Q: A tryptophan sits among the strands of this site, with acidic residues close by. The target is an endospore appendages core domain-containing protein from Bacillaceae, with this sequence: MSCGGCCPDRPIVTDEVCQNWEFRCDSTDRTIWEADGDVIKPFGTVTVLVENSCDGVQVRVNDTLIDTLTEGQSFSKTFNSLRKVSISCLGGSGGSICCGKLCMTVHYKKC

The starting design is a 70-residue minibinder: SEYEPYELILERFRLRLDGDTLVSQATFRSEDGTREIVVDMSLAEAQRFFVGGRYYVRPEDDFAEIRPVN

Predicted complex (target, then binder):
Amino acid sequence: MSCGGCCPDRPIVTDEVCQNWEFRCDSTDRTIWEADGDVIKPFGTVTVLVENSCDGVQVRVNDTLIDTLTEGQSFSKTFNSLRKVSISCLGGSGGSICCGKLCMTVHYKKC
Amino acid sequence: SEYEPYELILERFRLRLDGDTLVSQATFRSEDGTREIVVDMSLAEAQRFFVGGRYYVRPEDDFAEIRPVN
């Protein structure tokens, strides 16, 4: 209700973030994107598309497993708190590549 | 610059505020973890990179030259 802080009138800002990612298969818990502590109350929509995988791609948002995807699959989900996106590339032999794209609409309070 | 470029892996992006400007902070790290270069760039510039990709990175005084290994 009341805002006694230094930024009571700061608007919510919206930005789009798109990142390509690629890792060797059998890569575990690789952070693609995170918000610094200076970014206040980030939230928004995360879309992950898998272009190539071995035994699948686990997607975590804020360290919580959201989905496991294979080639050509994607998900899109809105989060009330969006601070970190990470993936694990499952299985595969050495040299095999998992890759895809992360796109986000990120909302935050500018202060 | 006389510095040779480092061959590093783009480990992650970190969204941060630099004053009133939103920037993407890229962390480039060697495979053995002993070398790290941190580069701030615009959100638009960051889109051109692959997280997990390999890059030649040459640090300068106030920026870095970055090229894909391939």
């Amino acid at each position: 209700m009341s805002c006694g802080g230094c930024c009571p009138d700061r608007p919510i800002v919206t930005d789009e973030v798109c990142q390509n990612w690629e890792f060797r298969c059998d890569s575990t818990d690789r952070t693609i994107w995170e918000a610094d502590g200076d970014v206040i109350k980030p939230f928004g929509t995360v879309t992950v598309l898998v272009e190539n995988s071995c035994d699948g791609v686990q997607v975590r948002v804020n360290d919580t497993l959201i989905d496991t995807l294979t080639e050509g699959q994607s998900f899109s989900k809105t989060f009330n708190s969006l601070r970190k996106v990470s993936i694990s590339c499952l299985g595969g032999s050495g040299g095999s590549i998992c890759c895809g794209k992360l796109c986000m609409t990120v909302h935050y309070k500018k202060c | 610059s006389e510095y040779e470029p480092y061959e590093l892996i783009l480990e992650r992006f970190r969204l941060r505020l630099d004053g009133d400007t939103l920037v993407s902070q890229a962390t480039f790290r060697s495979e053995d973890g002993t070398r790290e270069i941190v580069v701030d760039m615009s959100l638009a510039e960051a889109q051109r990179f692959f997280v997990g990709g390999r890059y030649y990175v040459r640090p300068e005084d106030d920026f870095a030259e970055i090229r894909p290994v391939n």

How do they meet?

A: That tryptophan, target W33, lies against binder L15. The binder's first strand pairs with the target backbone at I32, E34 and D36, and its fourth strand pairs at N20 and E22. All structures and effects on binding here are computed, so they are plausible estimates rather than measurements.

Q: What does R16V do in the binder's first strand?

A: The calculation is indifferent, and the starting design remains the running best. Valine rests against target D36 as arginine does, so that contact does not seem to need a positive charge.

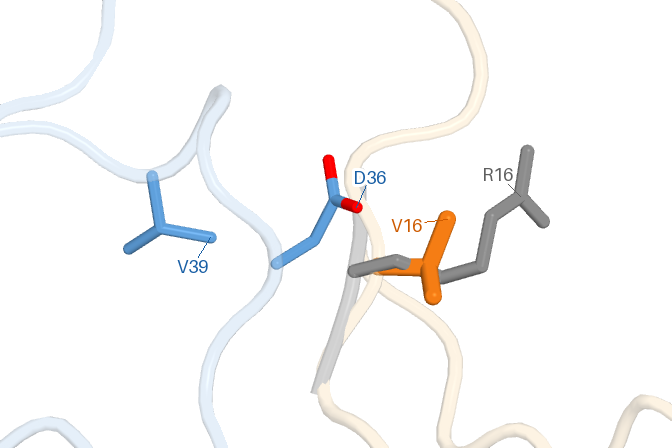
R16V near target D36 and V39, with the old side chain gray, the new one orange and target residues blue. In every panel, a dashed line is a polar contact in that particular model; the description keeps to bonds found in a majority of the models.

Q: And F13M, on the same strand?

A: This mutant is favored and becomes the running best. Like phenylalanine, methionine lies against target Q19 and forms backbone hydrogen bonds with I32 and E34. A flexible chain replaces a rigid ring, but the unchanged contacts do not explain the gain.

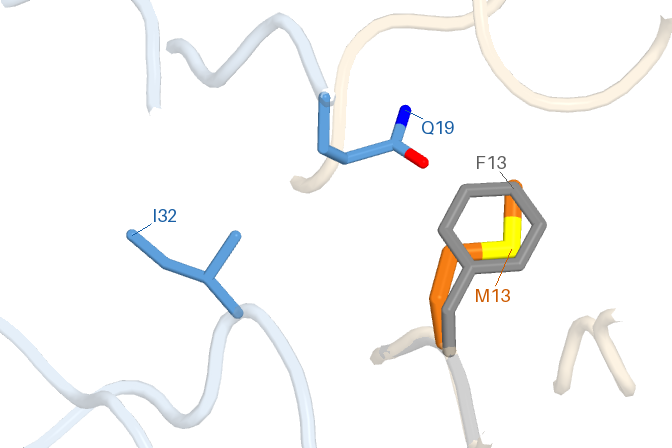
F13M with target Q19 and I32.

Q: How does methionine fare in a binder loop, as F50M?

A: It comes out about even and is not kept. Methionine retains the packing against target N20 and E22 and adds W21. However, binder Q47 and F49 lose their backbone hydrogen bonds to target N20 and Q19, respectively, which may offset the extra packing.

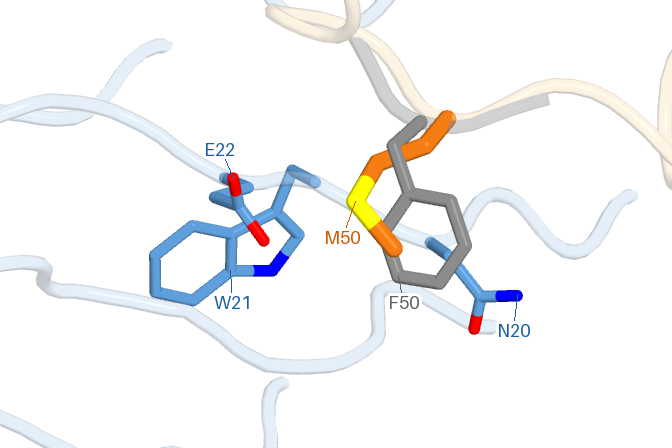
F50M beside target N20, W21 and E22.

Q: What about L15F in the first strand?

A: The calculation disfavors it, so leucine stays. Leucine fits against target W33 and V39, whereas phenylalanine trades V39 for V17. Binder F50 gains contact with target W21, but binder M13 loses its backbone pairing with target I32. The larger ring may nudge the paired strands apart.

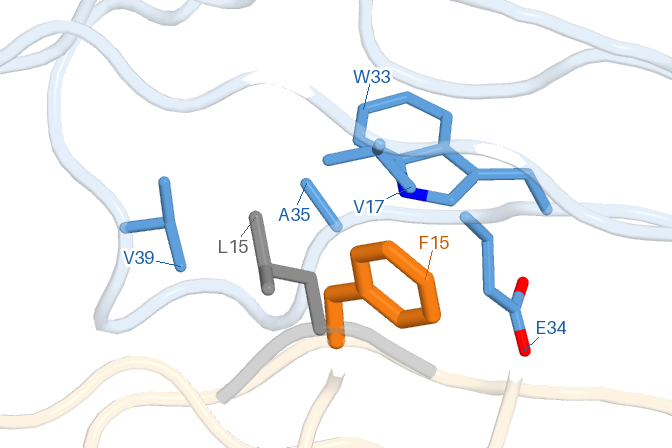
L15F among target V17, W33, E34, A35 and V39.

Q: What happens with A46H, in the binder's first helix?

A: It is strongly disfavored and is dropped. Alanine makes a backbone hydrogen bond to target Q19, while the mutant cannot be placed reliably on the target. A backbone this close may leave no room for an imidazole ring, though there are no new contacts to confirm that.

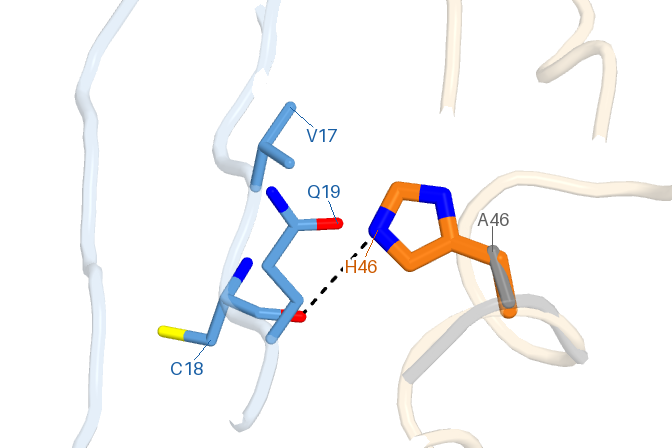
A46H with target V17, C18 and Q19.

Q: And V51L, in the fourth strand?

A: This substitution is also heavily disfavored, and valine stays. Valine nestles against target Q19, F23 and I32 while its backbone pairs with N20 and E22. With leucine, no dependable bound arrangement emerges. Valine is short and branches near the backbone, which suits a strand and perhaps a cramped space.

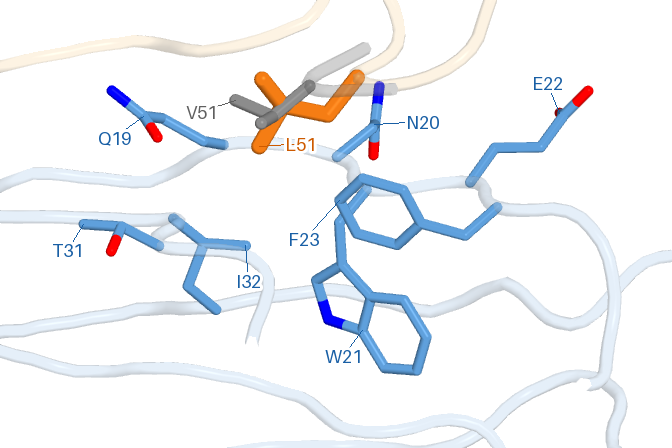
V51L amid target Q19, N20, W21, E22, F23, T31 and I32.

Q: What does V51M give at that position?

A: The calculation disfavors it by a wide margin, so it is discarded. Again there is no trustworthy model of the complex. Methionine is flexible and hydrophobic, but like leucine it is longer than valine and lacks its early branch, suggesting that shape matters here.

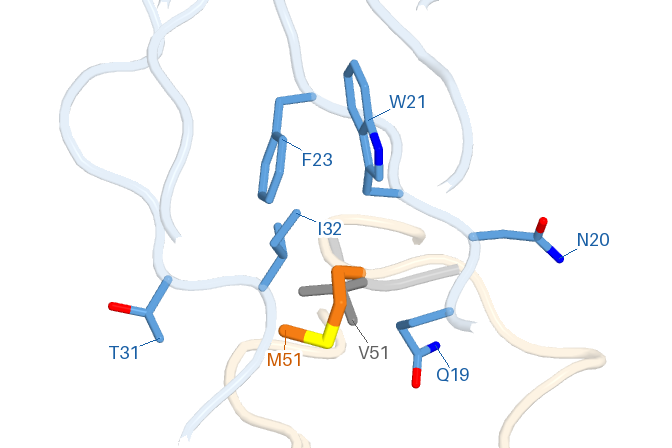
V51M amid target Q19, N20, W21, F23, T31 and I32.

Q: Back on the first strand, how does L17K do?

A: It makes little difference, and leucine is retained. Lysine keeps the packing and backbone hydrogen bond with target D38 and adds a hydrogen bond to the backbone of target K110. Elsewhere, binder L22 loses contact with target D15. Lysine's long hydrocarbon stem can probably stand in for leucine.

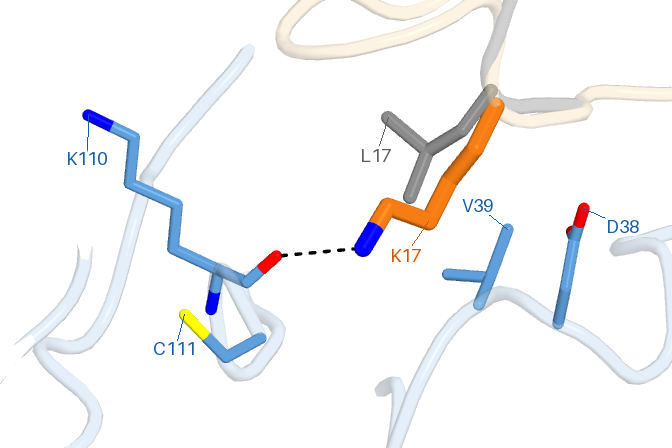
L17K near target D38, V39, K110 and C111.

Q: What about G53R, in the fourth strand?

A: The calculation favors it, making F13M+G53R the running best. Glycine only grazes target E22, whereas arginine lies against it and forms a salt bridge. The likely benefit is a long, positive side chain reaching an acid whose backbone the binder already pairs with.

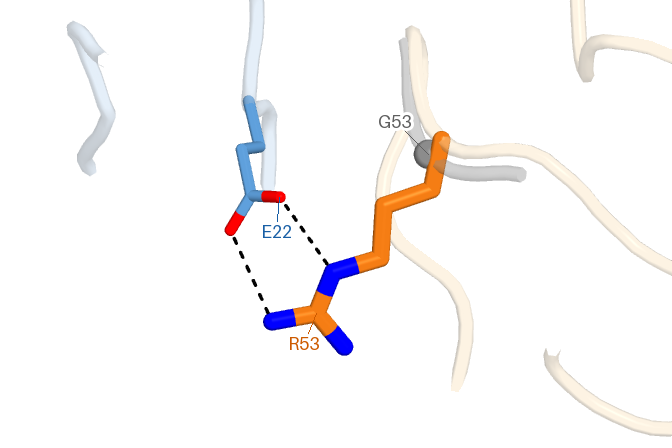
G53R with target E22.

Q: And L22A, in the second strand?

A: It is favored, and the running best becomes F13M+G53R+L22A. Leucine presses against target D15 and Y108, which alanine hardly reaches. Binder L17 now settles against target Y108 and K110, although binder R14 loses a salt bridge to target E34. Removing bulk may let the neighboring strand sit better.

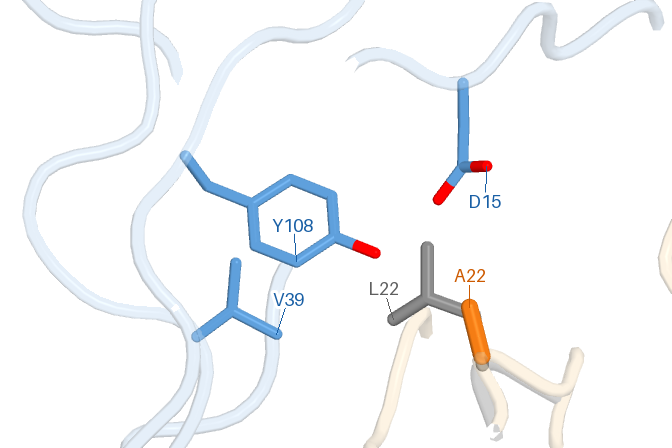
L22A beside target D15, V39 and Y108.

Q: How does the loop respond to F50W?

A: The result is neutral, so phenylalanine stays. Tryptophan keeps the contacts with target N20 and E22 and adds W21, just as methionine does. In neither mutant does reaching W21 improve predicted binding.

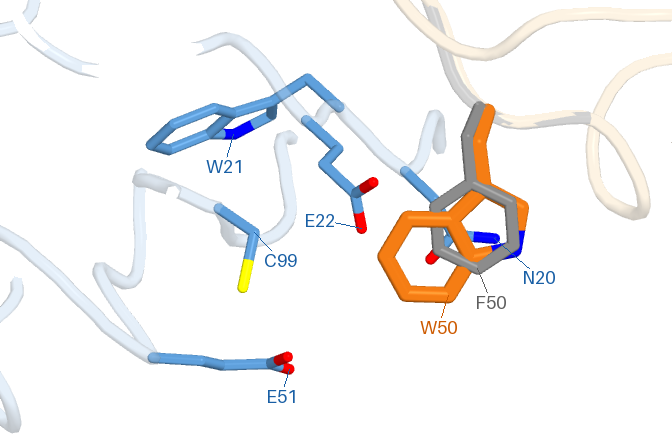
F50W with target N20, W21, E22, E51 and C99.

Q: What does L43H do in the first helix?

A: It is neither favored nor disfavored, and is not carried forward. Leucine touches target D15; histidine also hydrogen bonds to it and reaches V17. Binder R12 gains packing with target E34, binder R14 regains its salt bridge there, and binder L15 meets target Y108. It is unclear why these additions bring no predicted benefit.

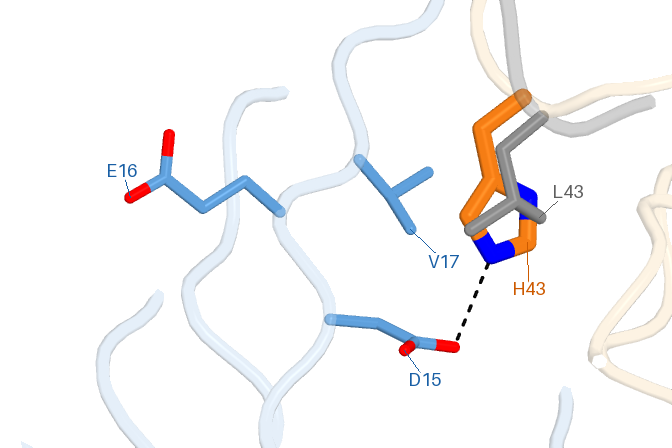
L43H near target D15, E16 and V17.

Q: And T21I, in the second strand?

A: The calculation shows no preference, so threonine remains. Neither residue makes lasting contact with the target, so the added hydrophobic surface presumably has nothing there to cover.

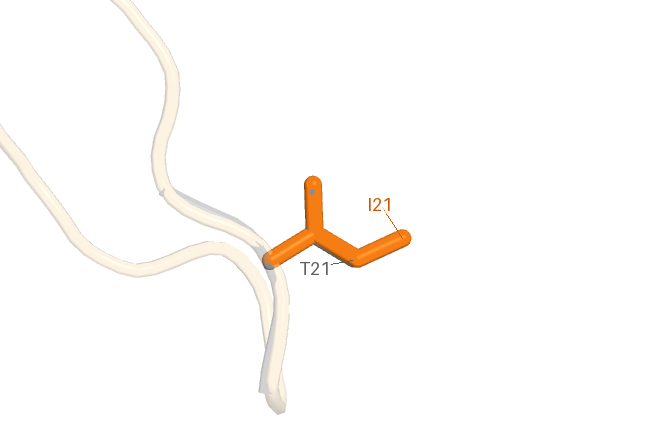
T21I, with no target residue near enough to draw.

Q: What about Y3W, in a loop near the binder's amino terminus?

A: It ranks about level with the running best, which stands. Neither aromatic ring engages the target consistently, which probably explains the indifference.

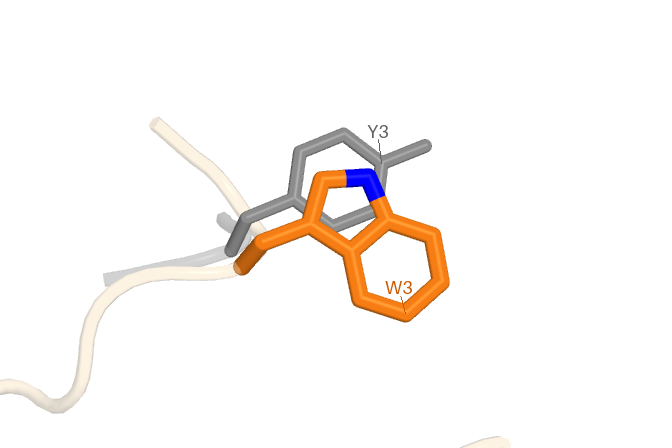
Y3W, with no target residue within drawing range.

Q: How does the loop substitution D20E fare?

A: The outcome is essentially unchanged, and aspartate stays. Both acids hydrogen bond to target K110 through the backbone, so side-chain length may matter little. Meanwhile, binder R14 recovers its salt bridge with target E34, and binder L17 slips off target Y108.

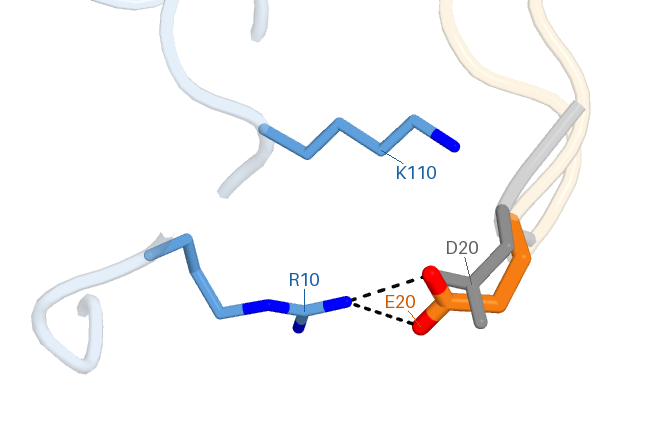
D20E with target R10 and K110.

Q: And R14K, in the first strand?

A: The calculation rates it about equal, and arginine is kept. Lysine preserves the packing against target E34 and D36 but loses the salt bridge to D36, suggesting that this ion pair is dispensable.

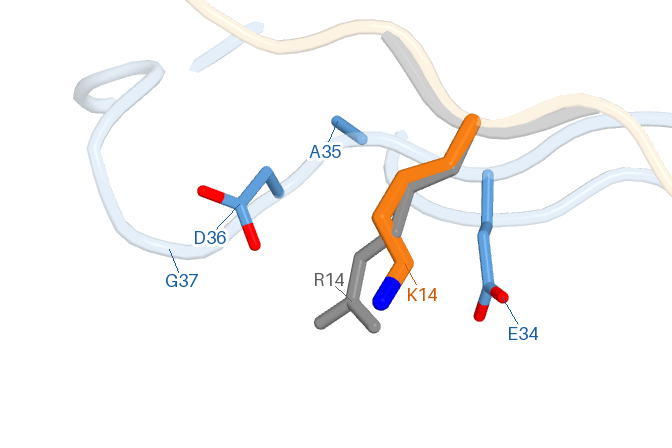
R14K alongside target E34, A35, D36 and G37.

Q: What happens with M13F, which restores that strand's original residue?

A: It is roughly a tie, so methionine stays. Contact with target Q19 and pairing with I32 and E34 persist, and binder L15 gains contact with target Y108. Methionine's earlier advantage does not recur, so it may depend on the surrounding sequence.

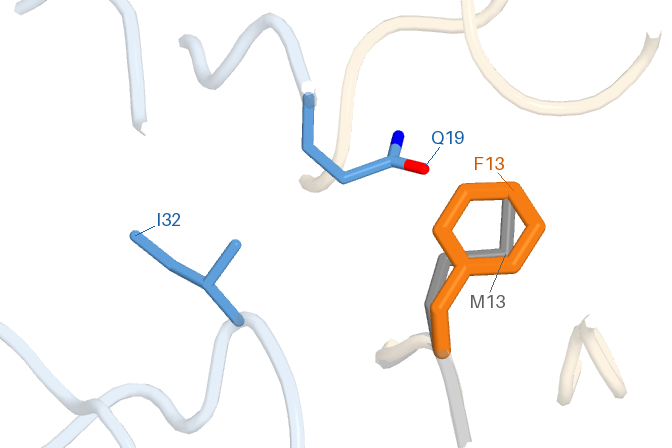
M13F with target Q19 and I32.

Q: Which design is best overall?

A: The calculation strongly favors F13M+G53R+L22A over the start, and its interface is predicted with confidence. Its sequence is: SEYEPYELILERMRLRLDGDTAVSQATFRSEDGTREIVVDMSLAEAQRFFVGRRYYVRPEDDFAEIRPVN

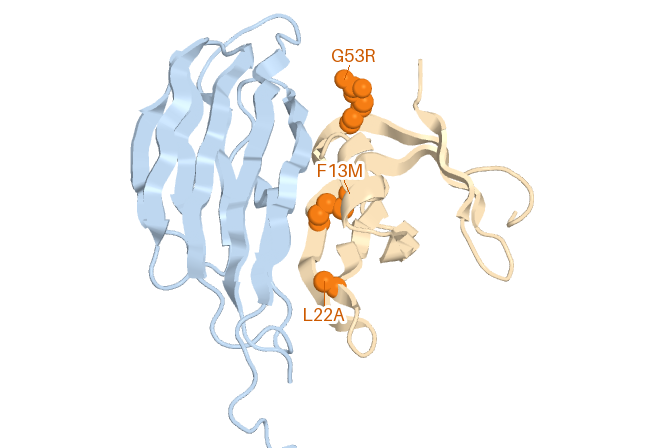
The final complex, with the target pale blue, the binder pale orange and side chains that differ from the start as orange spheres.

Q: So what does this target want from a binder?

A: The predictions favor backbone pairing along two target stretches: binder positions 13 and 15 with I32, E34 and D36, and binder position 51 with N20 and E22. Size appears critical in and beside this pairing. Leucine is preferred at binder 15 against target W33, valine at 51 against target F23 and I32, and alanine at 46 by target Q19. Binder 13 accepts methionine or phenylalanine, and 50 accepts several large hydrophobic residues.

Around that core, the predictions favor arginine at binder 53 to meet target E22, and a small residue at binder 22, which may let binder L17 reach target Y108. They argue against extra bulk at binder 15 and especially at 46 and 51, and against assuming that more contacts alone make a better design.